# Side-chain recognition between a minibinder and dUTP diphosphatase

The target is dUTP diphosphatase.

Target sequence: MATALEALLVYRLGEQGRLPEQLGTSGIYTLFSPIDFVVPPNGAAIIYLQIRIAIPDAYVGQLGSLREQVRDGVFVGAEYLDSSVTSELKVLLFNHSPYFYQGNAGDAVARLKLTRVFYPSVQEATIV

Starting minibinder sequence: DDELEEALEAASGFTPEQLESLISAAESQLRQYRKAGDPEDAKQQKFILEWLKKQYRKALASQ

The predicted pose of the binder on its target:
Amino acid sequence: MATALEALLVYRLGEQGRLPEQLGTSGIYTLFSPIDFVVPPNGAAIIYLQIRIAIPDAYVGQLGSLREQVRDGVFVGAEYLDSSVTSELKVLLFNHSPYFYQGNAGDAVARLKLTRVFYPSVQEATIV
Amino acid sequence: DDELEEALEAASGFTPEQLESLISAAESQLRQYRKAGDPEDAKQQKFILEWLKKQYRKALASQ
Repeated sequence: MATALEALLVYRLGEQGRLPEQLGTSGIYTLFSPIDFVVPPNGAAIIYLQIRIAIPDAYVGQLGSLREQVRDGVFVGAEYLDSSVTSELKVLLFNHSPYFYQGNAGDAVARLKLTRVFYPSVQEATIV
Repeated sequence: DDELEEALEAASGFTPEQLESLISAAESQLRQYRKAGDPEDAKQQKFILEWLKKQYRKALASQ
């Protein structure tokens, strides 16, 4: 996978699937809804993004909420993604308000943060 | 379920225009859940959609 080191590979699984948008050169990517949607009052909804993201080895992805959504009482269900995930990316939204939350196709619905990880083996240290 | 139904009833009072928008969005989600083969989410979404349509008929009748 030599070419994956310079890019985050994203597969569109439907015509309405949208590519994530990188925030500058950071490891933060905005994810977008392919459809109009509602989240019922005090309820939840799953939004299927019609994309698959290939997380590189030695990275982990974490889904997070958007400030504007949180201001309206809407939170993203936390998800941990690694290179083993090969399925369609979906976002679970919780609405902790008494009002319908309505989103449109093309709206941002979550952030993905990629973090490089190191998994060192265990080694006993010598007491001096 | 009972908590969803109670939340929906407390949120009533929509205009026909608001209801048209909500119904359209809810239909898009229902199509997604059916395509994904997610019967529990599709069932819940169908309930929400039917509730919204009922509100729409009521709103039109009061014009």

All structures and changes in binding described here are predictions, not measurements.

## 1. L52R

The substitution L52R, in the binder's third helix, is predicted to weaken binding greatly. L52 rests against target F100, whereas the arginine variant cannot be placed reliably on the target. A charged side chain probably suits this aromatic surface poorly. The starting sequence remains the working design.

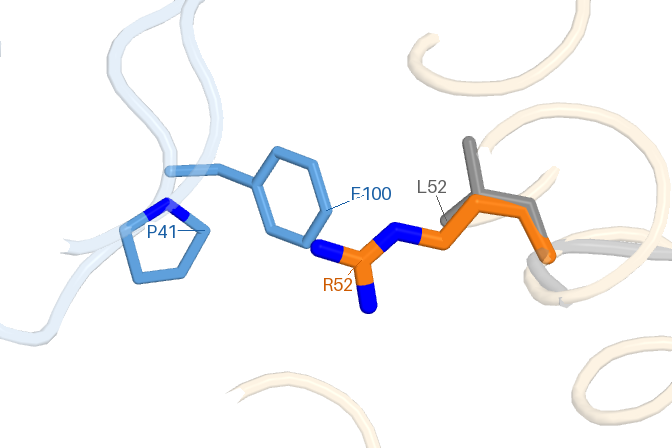
L52R overlaid on the earlier design's pose, with the old side chain in gray, the new one in orange and target P41 and F100 in blue. Each close-up shows one of several predicted models, with close polar atoms joined by dashes; a bond that most other predictions lack is treated as absent in the text.

## 2. Y33F

Y33F, in the second helix, ranks far lower than the working design. Binder Y33 lies against target I46 and Y48 and hydrogen-bonds to the I46 backbone. Phenylalanine keeps the ring and lacks only the hydroxyl, yet no convincing complex emerges, which suggests that the hydrogen bond is an important anchor. Tyrosine stays.

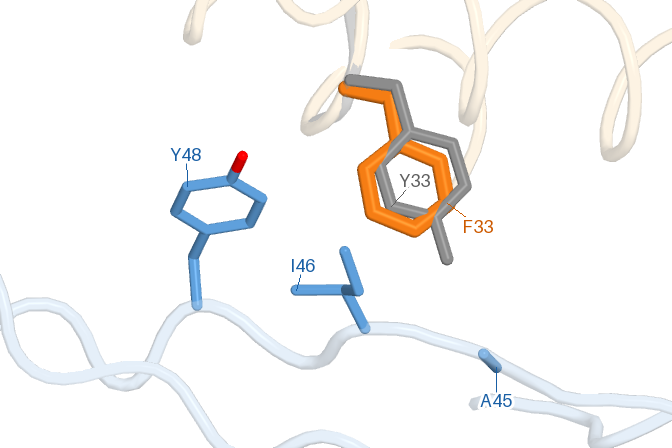
Y33F superimposed on the earlier pose, with target A45, I46 and Y48.

## 3. I48Q

With I48Q in the third helix, the variant comes out far behind in the prediction. The isoleucine touches target P40 and F100; with glutamine, the binder's position becomes uncertain. Burying a polar amide against these nonpolar rings would plausibly cost hydrogen bonds to water with little in return. The substitution is dropped.

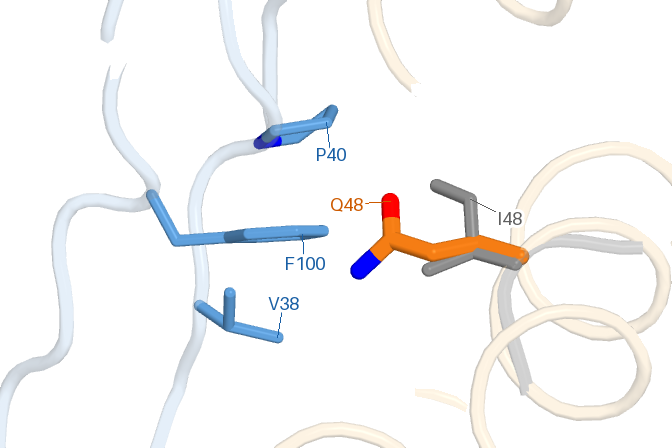
I48Q beside target V38, P40 and F100.

## 4. Q29F

Q29F, in the second helix, is expected to hurt binding severely. Binder Q29 contacts target F37 and V38 and forms a hydrogen bond to the V38 backbone. The variant has no dependable binding mode, perhaps because phenylalanine cannot supply that bond and needs more room. Glutamine is retained.

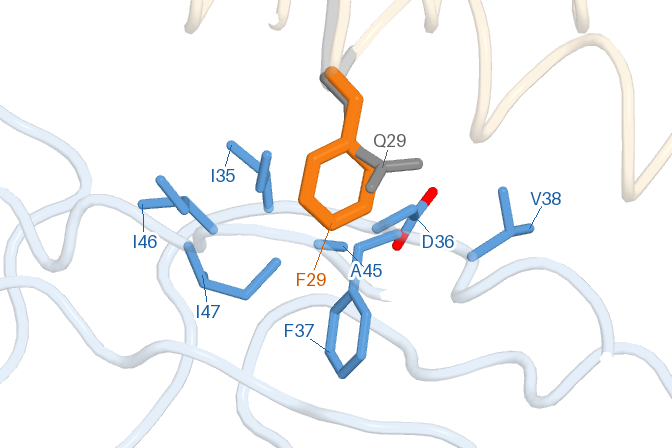
Q29F overlaid on the earlier pose, among target I35, D36, F37, V38, A45, I46 and I47.

## 5. A25R

The second-helix variant A25R is predicted to bind much worse. The alanine sits against target D36 and F37. Although arginine could in principle pair with the aspartate, no trustworthy arrangement of the complex is found. The helix probably approaches too closely here to accommodate a long side chain, and alanine is kept.

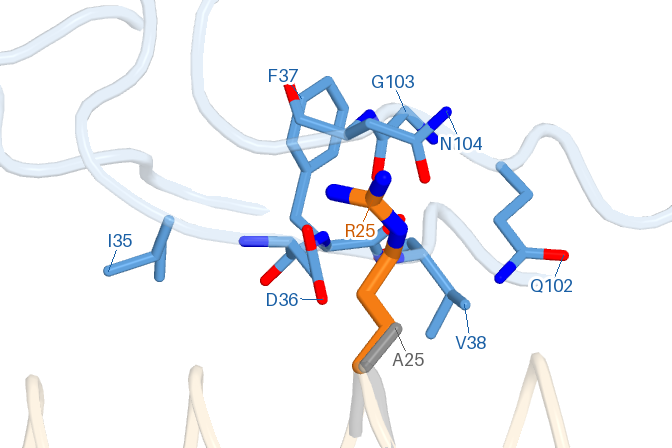
A25R placed on the earlier pose, with target I35, D36, F37, V38, Q102, G103 and N104.

## 6. Q32M

Q32M, also in the second helix, is predicted to strengthen binding. Glutamine contacts target I35 and Y48 and hydrogen-bonds to the Y48 backbone. Methionine gives up that bond, keeps both neighbours and also reaches target I47, while binder Q29 loses its packing against target V38. A flexible, nonpolar chain appears to gain more from this hydrophobic patch than the amide does from its hydrogen bond. Q32M enters the working design.

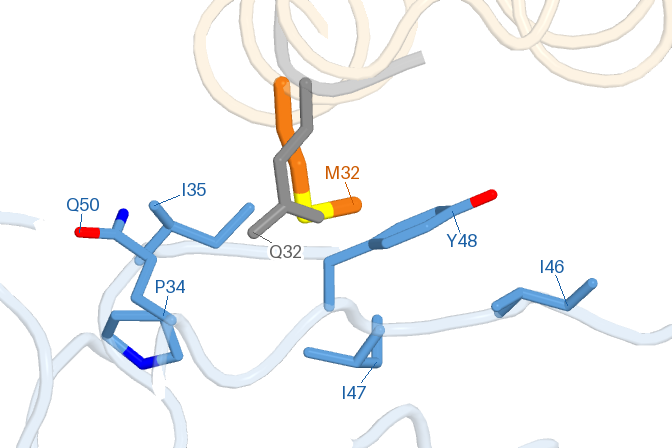
Q32M with target P34, I35, I46, I47, Y48 and Q50.

## 7. L8M

L8M, in the first helix, comes out ahead of the working design in the prediction. Leucine touches target F100, whereas methionine spans both F100 and P41. Binder L22 and I48 lose their contacts with target F100, so the packing around that ring is redistributed. The longer reach of an unbranched side chain may account for the net gain. The working design now carries L8M and Q32M.

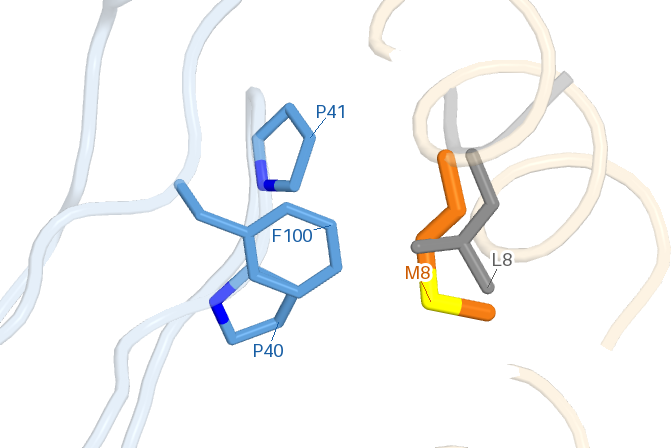
L8M next to target P40, P41 and F100.

## 8. I48L

The third-helix substitution I48L ranks far lower. In the working design, I48 contacts target P40; leucine keeps this contact and adds target F100. Elsewhere, however, binder D38 loses both its hydrogen bond and its packing with target Y48. Moving the branch point of the side chain may shift how the binder sits, so that a local gain comes at a distant cost. Isoleucine stays.

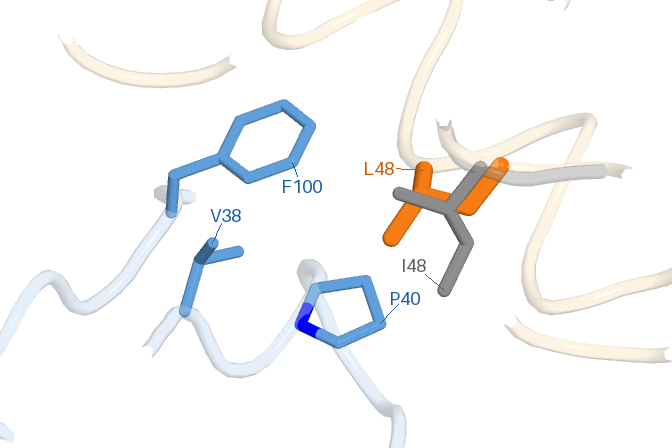
I48L alongside target V38, P40 and F100.

## 9. S28K

S28K, in the second helix, leaves predicted binding about the same. The serine only grazes target I35 and D36, while lysine lies against D36 and forms a salt bridge with it. The attraction may be offset by the cost of desolvating the charges and restraining a flexible chain. The substitution is not carried forward.

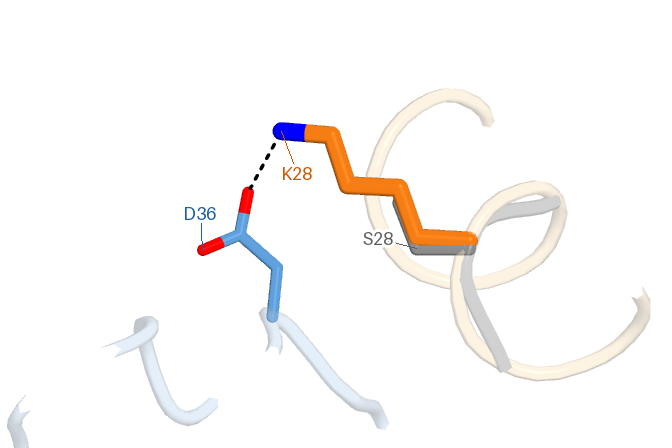
S28K and target D36.

## 10. S24G

With S24G in the second helix, the variant ranks roughly level with the working design. Neither residue makes a persistent contact with the target, which fits the neutral result. Nearby, binder L22 regains target F100 and binder A25 meets target Q102, without a net predicted benefit. The working design keeps serine.

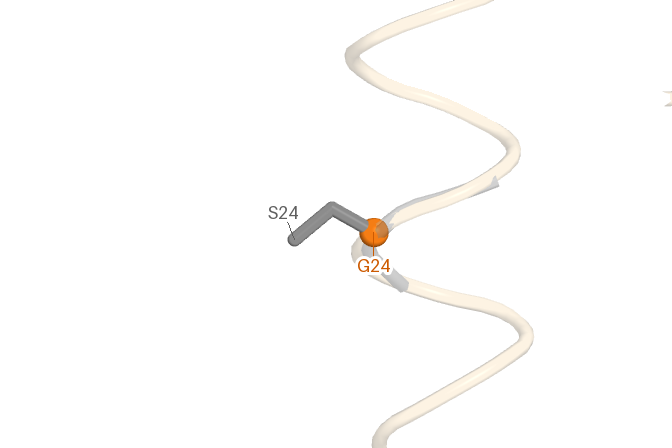
S24G, with no target residue near enough to be drawn.

## 11. W51F

W51F, in the third helix, makes little difference to predicted binding. Tryptophan leans on target F100, while the smaller phenylalanine has no lasting contact with the target. Binder A11 now settles against target F100, which may compensate; alternatively, the tryptophan contact may contribute little. The working design is unchanged.

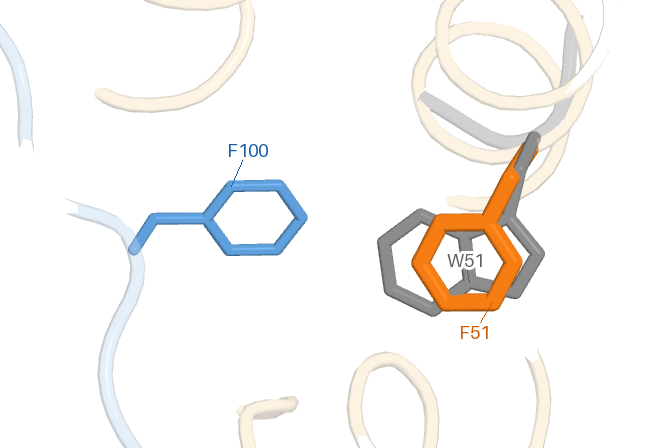
W51F near target F100.

## 12. S21D

S21D, in the second helix, is predicted to weaken binding sharply. Binder S21 hydrogen-bonds to target Q102 through both its backbone and its side chain, and the aspartate variant yields no reliable complex. A larger, charged group that cannot donate a hydrogen bond as the hydroxyl does may disrupt this close polar pairing. Serine is retained.

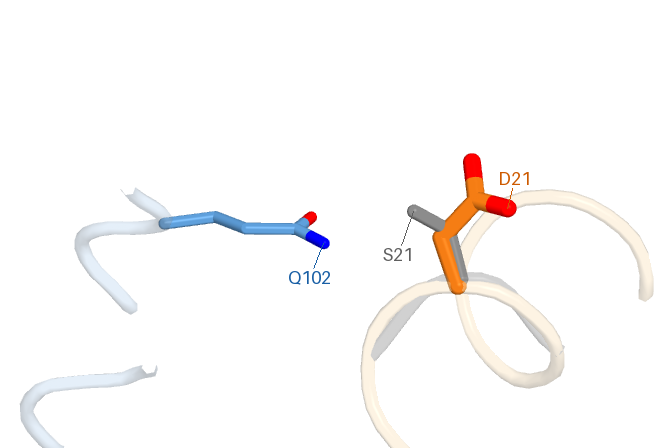
S21D superimposed on the earlier pose, beside target Q102.

## 13. M32Y

The second-helix variant M32Y is predicted to bind worse. Methionine contacts target I35, I47 and Y48. Tyrosine keeps Y48 but trades the isoleucines for target Q50 and E88, forming a hydrogen bond to E88.

The effects spread: binder Q29 exchanges packing with target I35 for V38, and target Y48 loses its contact with binder A36 and its hydrogen bond to binder D38. Binder M8 and L22 gain target P40 and F100, respectively. As with glutamine at this position, a hydrogen bond seems a poor replacement for methionine's nonpolar fit. M32 stays.

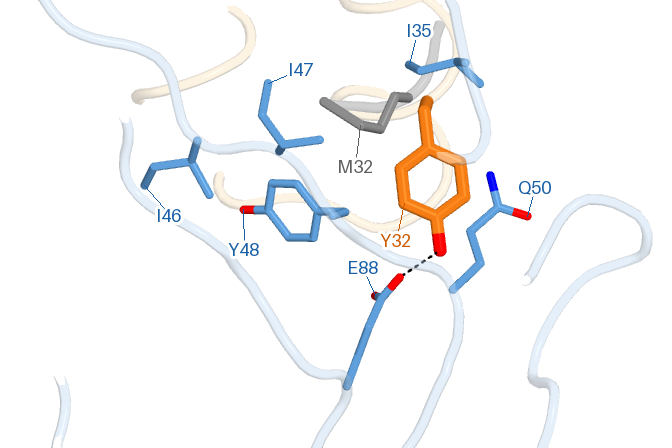
M32Y among target I35, I46, I47, Y48, Q50 and E88.

## 14. I48F

I48F, in the third helix, falls far behind in the prediction. Isoleucine sits against target P40, but with phenylalanine the binder has no well-defined placement. The ring is probably too bulky. Together with the glutamine and leucine variants, this suggests that the site depends on isoleucine's particular shape, and that hydrophobicity alone is insufficient. The substitution is discarded.

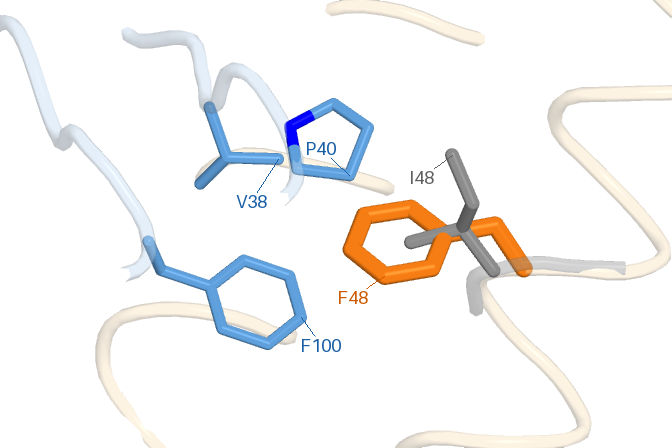
I48F overlaid on the earlier pose, with target V38, P40 and F100.

## 15. Y33L

Y33L, in the second helix, is expected to hurt binding greatly. Leucine still touches target Y48 but loses tyrosine's packing and backbone hydrogen bond with target I46. Binder D38 also disengages from target Y48, while binder M8 gains target P40. Both leucine and phenylalanine lack the hydroxyl, supporting the inference that its bond to the target backbone matters. Tyrosine remains.

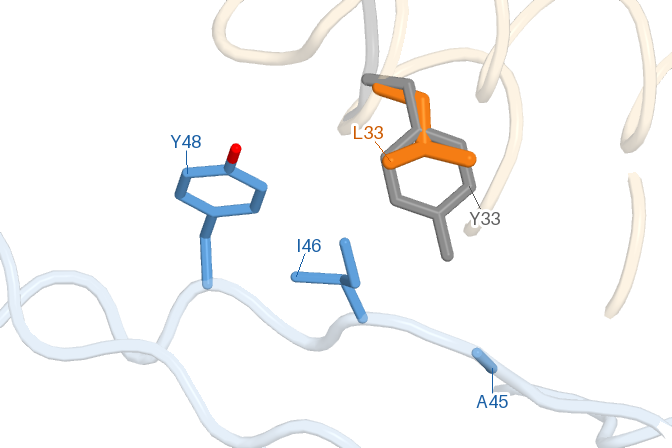
Y33L with target A45, I46 and Y48.

## 16. A11S

A11S, in the first helix, comes out about even in the prediction. Alanine and serine alike only brush target P41, P98 and F100, so the added hydroxyl appears to find no useful partner. Binder D38 loses its packing against target Y48 at no evident cost. The substitution is not adopted.

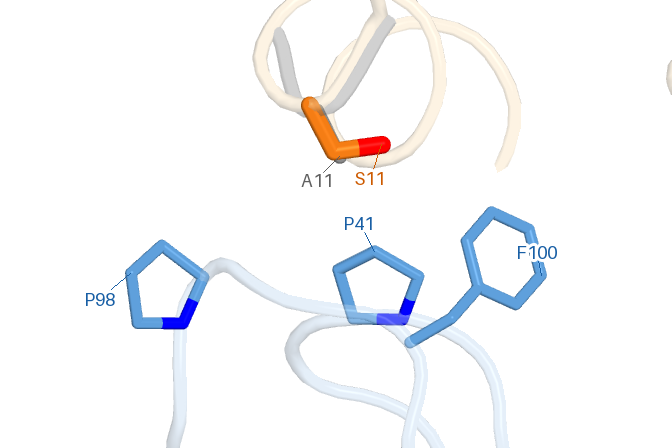
A11S near target P41, P98 and F100.

## The resulting design

The best design combines L8M and Q32M. It ranks far higher than the starting sequence, and its interface is predicted with confidence.

Final sequence: DDELEEAMEAASGFTPEQLESLISAAESQLRMYRKAGDPEDAKQQKFILEWLKKQYRKALASQ

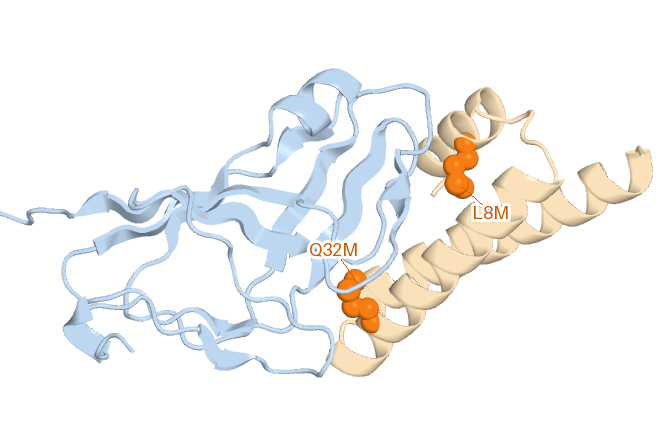
The whole final complex, with the target in pale blue, the binder in pale orange and the L8M and Q32M side chains as orange spheres.

## What this target wants from a binder

The predictions favor well-fitted nonpolar side chains on two target patches. At I35, I47 and Y48, methionine in binder position 32 is preferred to glutamine or tyrosine. At P40, P41 and F100, the preferred binder residues are methionine at 8, isoleucine at 48 and leucine at 52.

They also favor keeping specific polar anchors: binder S21 to target Q102, binder Q29 to the backbone of target V38, and binder Y33 to the backbone of target I46. Binder position 25 appears to need a small side chain. The hydrogen bond from binder D38 to target Y48 may matter too, since its loss accompanies several lower-ranking variants, although none tests it directly.

The changes to avoid are arginine at binder positions 25 and 52, aspartate at 21, nonpolar replacements at 29 and 33, and even a conservative change of shape at 48. Positions 11, 24, 28 and 51 tolerate the substitutions tried, but offer no predicted gain from them, even when a salt bridge is added.